The binder covers a surface of a bacterial DUF448 domain-containing protein where strands and loops meet a helix, mixing hydrophobic side chains with acidic ones. The binder is a nanobody, and residues are numbered sequentially along each chain. All structures and binding outcomes here are predictions from a modeled interface, not measurements.

Target sequence: MPNRSSKAGHIPQRTCVVCRKKSDKRKLMRFVLLDFEIVFDLNCDIKKRGYYVCDDNNCLQKLEKRVKKILRGRS

Starting nanobody: QVQLVESGGGLVQAGGSLRLSCAASGSISYPVEEGWYRQAPGKQRELVATIGLLGTARYADSVKGRFTISRDNAKNTVYLQMNSLKPEDTAVYYCRHIGFENRVEYSYWGQGTQVTVSS

In silico complex, binder last:
Amino acid sequence: MPNRSSKAGHIPQRTCVVCRKKSDKRKLMRFVLLDFEIVFDLNCDIKKRGYYVCDDNNCLQKLEKRVKKILRGRS
Amino acid sequence: QVQLVESGGGLVQAGGSLRLSCAASGSISYPVEEGWYRQAPGKQRELVATIGLLGTARYADSVKGRFTISRDNAKNTVYLQMNSLKPEDTAVYYCRHIGFENRVEYSYWGQGTQVTVSS
Repeated sequence: MPNRSSKAGHIPQRTCVVCRKKSDKRKLMRFVLLDFEIVFDLNCDIKKRGYYVCDDNNCLQKLEKRVKKILRGRS
Repeated sequence: QVQLVESGGGLVQAGGSLRLSCAASGSISYPVEEGWYRQAPGKQRELVATIGLLGTARYADSVKGRFTISRDNAKNTVYLQMNSLKPEDTAVYYCRHIGFENRVEYSYWGQGTQVTVSS
């Protein structure tokens, strides 16, 4: 492992709530939950807990069901 | 690349009802919000109703209790049920879909359908 600053150019990793794959934060779509609805916030302007999903129709098609589970009592 | 086609407009007497439909063709973008807007002659286009991905509906105050937005995902169609219509509801009604492609938000509009409410 290099001893140089490993933080130079570091991009945080986040996990897609649907497929559970870990990816570079910039490759995922950030959303928050407001008033029982999904609100996408790709610029991270909303100070709420962020969730992430792949920009992929397979994941997006399943997002509603996954988020409804989160809202029913698990997050 | 997404096409939206509104239908269901027309002439109706005050107190009557109409149901507008907005059928989407193409599935290149994933819509995350769908809505209805209207524009009366000489006025700015205004929001009427929206429906989010989880089905949360929101309405302009002027239509609350009279209009209902709904979605049929199997038909890629969004509806606006308009009850207790008033002459002031006369406008061209447009559907709008907001979606994402490559992390970029796109907004798509239909061509509009005329609703005319006579007293």

Initially, CDR1 contacts the target's F40, L60 and Q61. CDR2 follows target residues D35 to I38 and reaches the helix at E64, V67 and K68, while CDR3 lies near M29, F40, L42 and D55. Swaps are always in the binder, and the starting design is the first lead.

## Trial 1

F to D at position 100, in CDR3, is strongly disfavored by the calculation. The phenyl ring rests against the target's M29, F40 and L42, whereas the variant has no reliable pose. Burying a carboxylate in this hydrophobic patch is probably too costly.

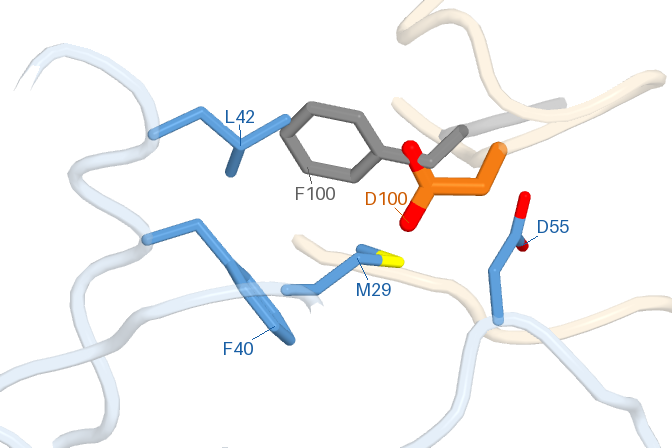
F to D at position 100, overlaid on the earlier pose near target M29, F40 and L42, with the old side chain gray, the new one orange and target residues blue. In every panel, a dashed line is a polar contact in that particular model; only those that persist from model to model count as bonds in the text.

## Trial 2

Together, I to W at position 28, Y to N at position 30 and L to N at position 53 are predicted to destabilize the complex greatly. In the lead, I28 grazes the target's N57, Y30 meets L60 and Q61, and L53 lies against I38. The variant cannot be placed confidently. Lost hydrophobic contact may contribute, but no swap can be singled out.

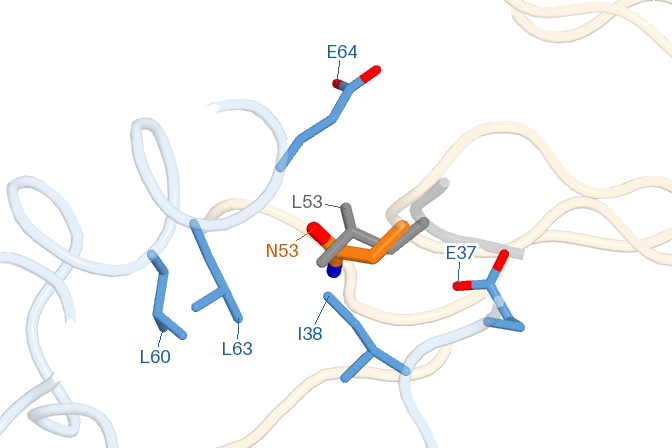
L to N at position 53, with target E37, I38, L60, L63 and E64.

## Trial 3

The calculation disfavors combining S to R at position 27, V to P at position 32 and G to Y at position 52. R27 brushes the target's N57, P32 keeps valine's contact with F40, and Y52 presses on E37, which glycine only skims. Binder N73 gains a hydrogen bond to E64, but T56 loses its backbone bond to E37. The tyrosine may crowd CDR2, though its effect is not isolated.

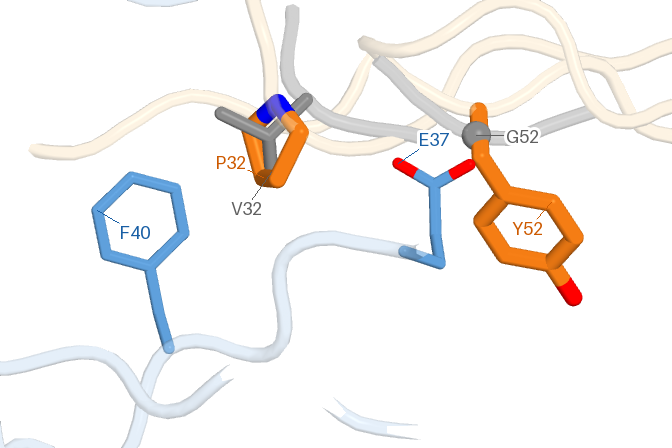
V to P at position 32 and G to Y at position 52, with target E37 and F40.

## Trial 4

G to T at position 99, in CDR3, is predicted to stabilize the complex, and the variant becomes the current lead. Neither residue touches the target consistently. Elsewhere, binder Y30 gains a backbone hydrogen bond to the target's N57, and L53 reaches F40. Threonine may act indirectly by restricting the loop's flexibility.

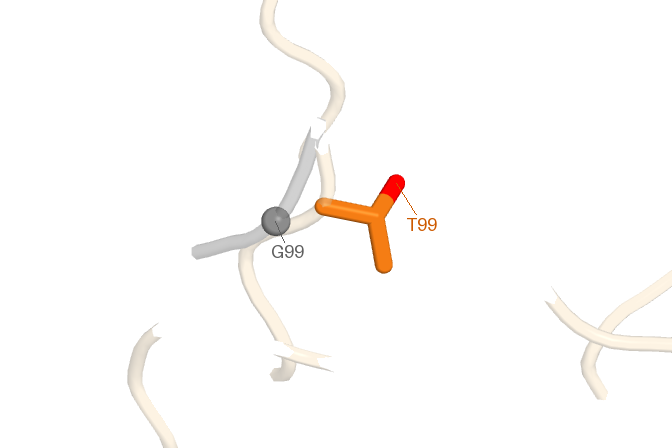
G to T at position 99, with no target residue close enough to draw.

## Trial 5

G to K at position 52, L to V at position 54 and T to G at position 56 are, as a set, heavily disfavored by the calculation. No dependable pose emerges. The lead's G52, L54 and T56 all border the target's E37, and L54 also spans I38 and the helix. The set adds bulk at one site and removes contact surface at the others, leaving the cause unresolved.

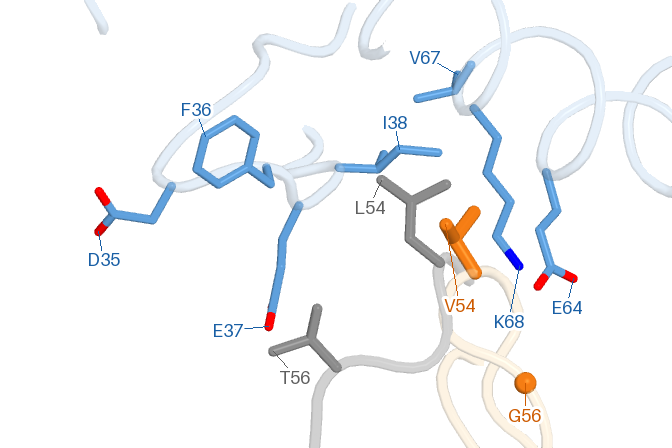
L to V at position 54 and T to G at position 56, with target D35 to I38, E64, V67 and K68.

## Trial 6

Y to S at position 30 leaves predicted stability about the same. Serine gives up the packing against the target's L60 and Q61 but retains the backbone hydrogen bond to N57. The ring seems dispensable in this setting.

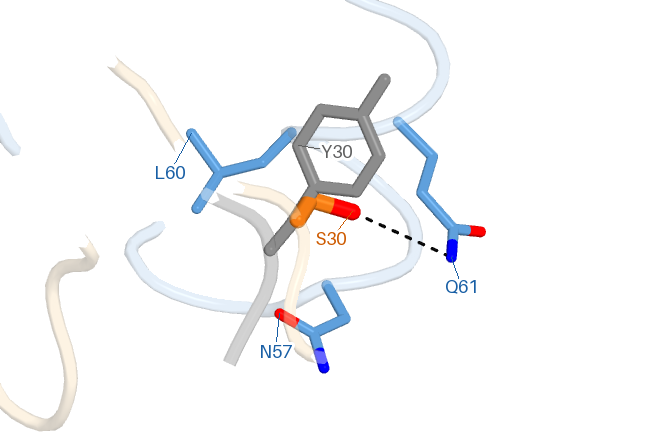
Y to S at position 30, with target N57, L60 and Q61.

## Trial 7

A large destabilization is predicted for G to D at position 52. Glycine sits just beside the target's E37, and with aspartate the pose becomes uncertain. Charge repulsion is plausible, as is crowding, which would also fit the tyrosine and lysine variants.

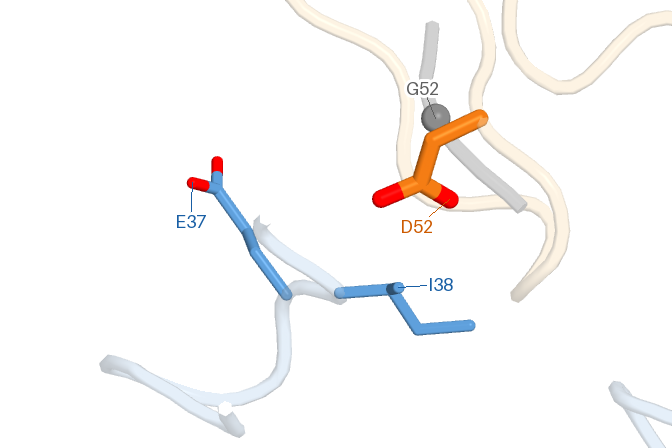
G to D at position 52, with target E37 and I38.

## Trial 8

The calculation is indifferent to S to T at position 29. Both residues make only glancing contact with the target's N57, so the added methyl group apparently has little to engage.

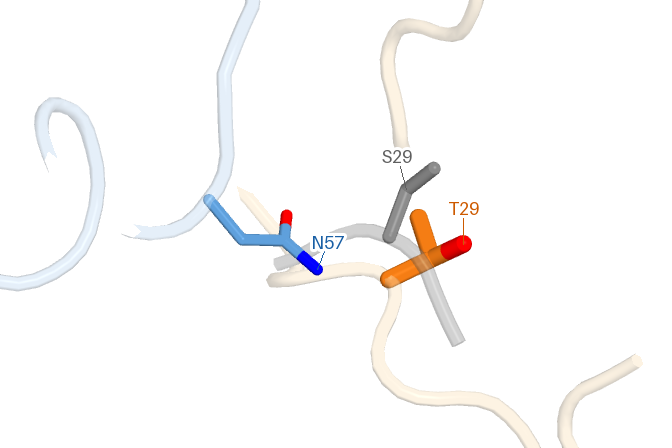
S to T at position 29, with target N57.

## Trial 9

T to V at position 56 is neither favored nor disfavored by the calculation. Threonine hydrogen-bonds to the target's E37 and the backbone of F36. Valine, similar in shape, keeps only the bond from its own backbone to E37 and packs against both residues. Nonpolar contact may offset the lost hydroxyl, and the lead keeps threonine.

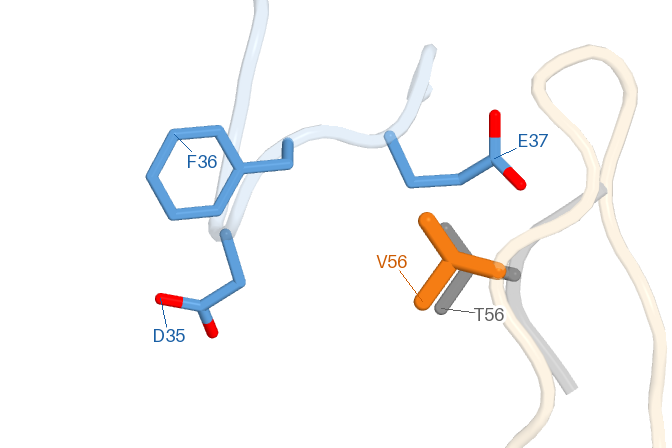
T to V at position 56, with target D35, F36 and E37.

## Trial 10

L to I at position 54 is predicted to destabilize the complex sharply. Isoleucine preserves the contacts with the target's E37, I38, E64 and V67 but loses K68. Binder L53 gains L63, while R103 loses K27. Branching nearer the backbone may fit poorly here, although these modest changes do not fully explain so large a penalty.

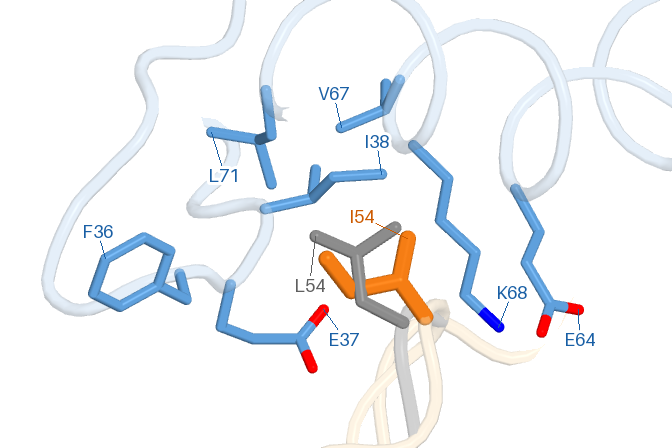
L to I at position 54, with target E37, I38, E64, V67 and K68.

## Trial 11

The calculation favors L to I at position 53, which joins T99 in the current lead. Isoleucine retains the backbone hydrogen bond to the target's E37 and the packing on I38 and F40, and also reaches E64. Its shape seems to fill the space between strand and helix better.

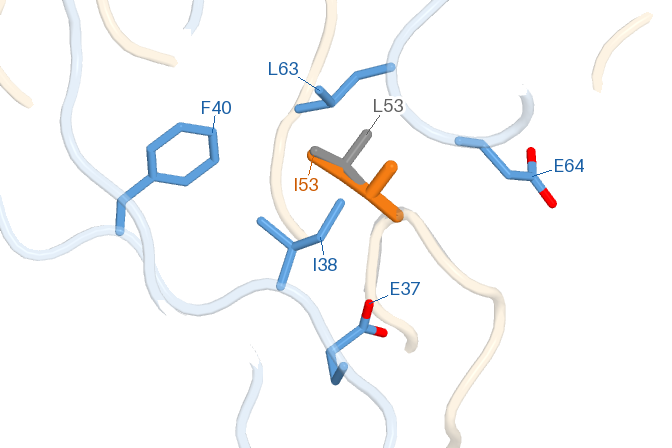
L to I at position 53, with target E37, I38, F40 and E64.

## Trial 12

Predicted stability hardly changes with Y to F at position 30. Phenylalanine reproduces the packing on the target's L60 and Q61 and the backbone bond to N57, suggesting that the hydroxyl adds little in this pose.

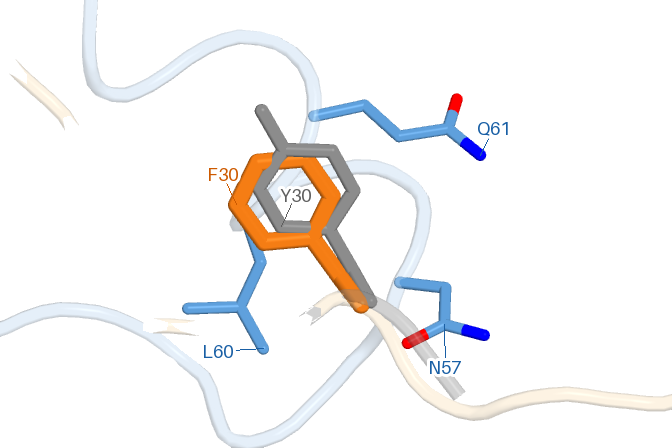
Y to F at position 30, with target N57, L60 and Q61.

## Trial 13

N to H at position 102, in CDR3, is neutral in the calculation and is not retained. The backbone hydrogen bond to the target's D55 gives way to a faint contact, so that bond appears to matter little.

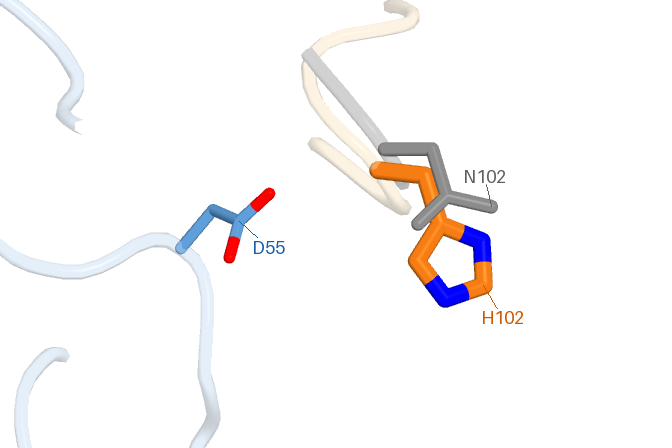
N to H at position 102, with target D55.

## Trial 14

P to I at position 31, F to L at position 100 and N to H at position 102 are jointly predicted to stabilize the complex, and all enter the current lead. Position 31 still has no stable target contact. L100 keeps the target's M29 and F40 but releases L42, and H102 grazes D55.

Binder Y30 gains packing on F40 and a hydrogen bond to the L60 backbone, leaving Q61, while R103 settles against M29. Binder I28 and Y30 lose their backbone bonds to N57. Since H102 alone is neutral, the gain probably involves I31, L100 or the combination.

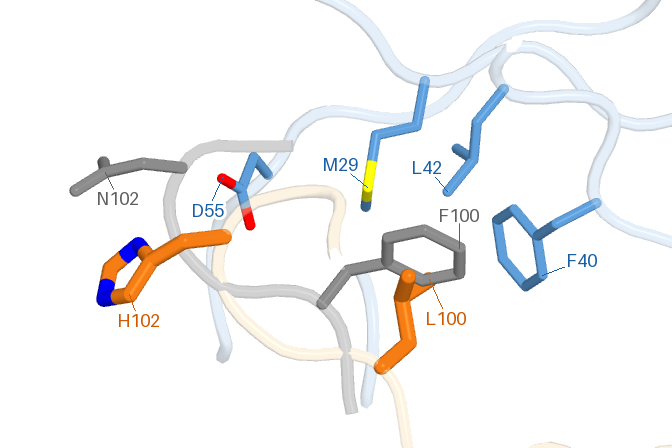
F to L at position 100 and N to H at position 102, with target M29, F40, L42 and D55.

## Trial 15

L to F at position 54 is strongly disfavored by the calculation. The ring keeps leucine's contacts and adds the target's F36 and L71, and binder L100 reaches L42. However, binder Y30 loses its bond to L60, G55 its backbone bond to E37, and T56 its packing on E37. The extra bulk may displace neighboring residues, again suggesting a site selective for shape.

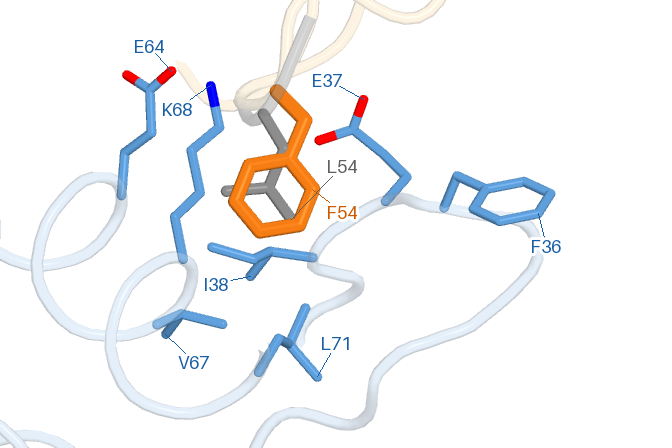
L to F at position 54, with target F36 to I38, E64, V67, K68 and L71.

## Trial 16

Y to A at position 30 is predicted to destabilize the complex. Alanine still touches the target's L60 but loses F40 and the hydrogen bond to the L60 backbone, and binder G55 loses its bond to E37. Serine's earlier neutrality comes from a lead whose Y30 lacks those contacts, so the tyrosine may matter more now.

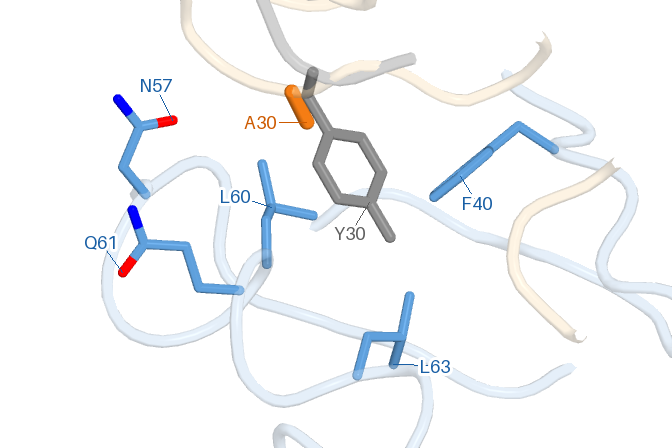
Y to A at position 30, with target F40, L60 and Q61.

## What the predictions favor

The best design comes from trial 14 and carries I31, I53, T99, L100 and H102. It has a confident modeled interface and is strongly favored over the start by the calculation.

Final nanobody: QVQLVESGGGLVQAGGSLRLSCAASGSISYIVEEGWYRQAPGKQRELVATIGILGTARYADSVKGRFTISRDNAKNTVYLQMNSLKPEDTAVYYCRHITLEHRVEYSYWGQGTQVTVSS

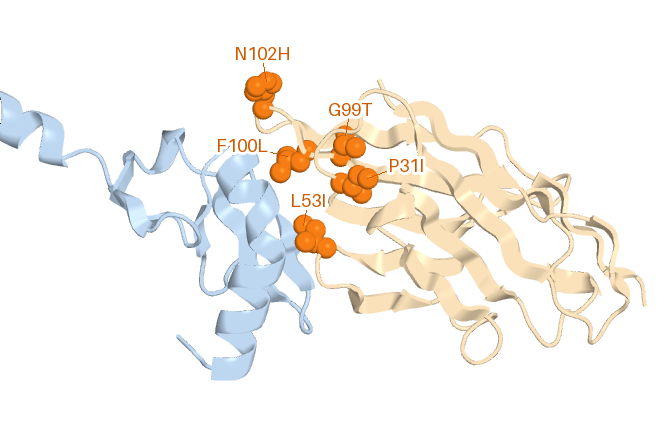
The final complex, with the target pale blue, the binder pale orange and side chains that differ from the start as orange spheres.

The predictions favor a CDR2 whose backbone, from position 53 to 56, hydrogen-bonds to the target's E37. Isoleucine suits position 53, against I38 and F40, and leucine suits position 54, between I38 and the helix. Position 56 accepts threonine or valine, and R58 forms a salt bridge with the target's D35, though its contribution is untested.

The target's M29 and F40 call for a hydrophobic residue at position 100, supported by binder V32 and R103. Tyrosine is preferred to alanine at position 30 once it reaches F40, and threonine to glycine at position 99. The calculation argues against aspartate at position 100, against replacing G52, particularly with aspartate, and against isoleucine or phenylalanine at position 54.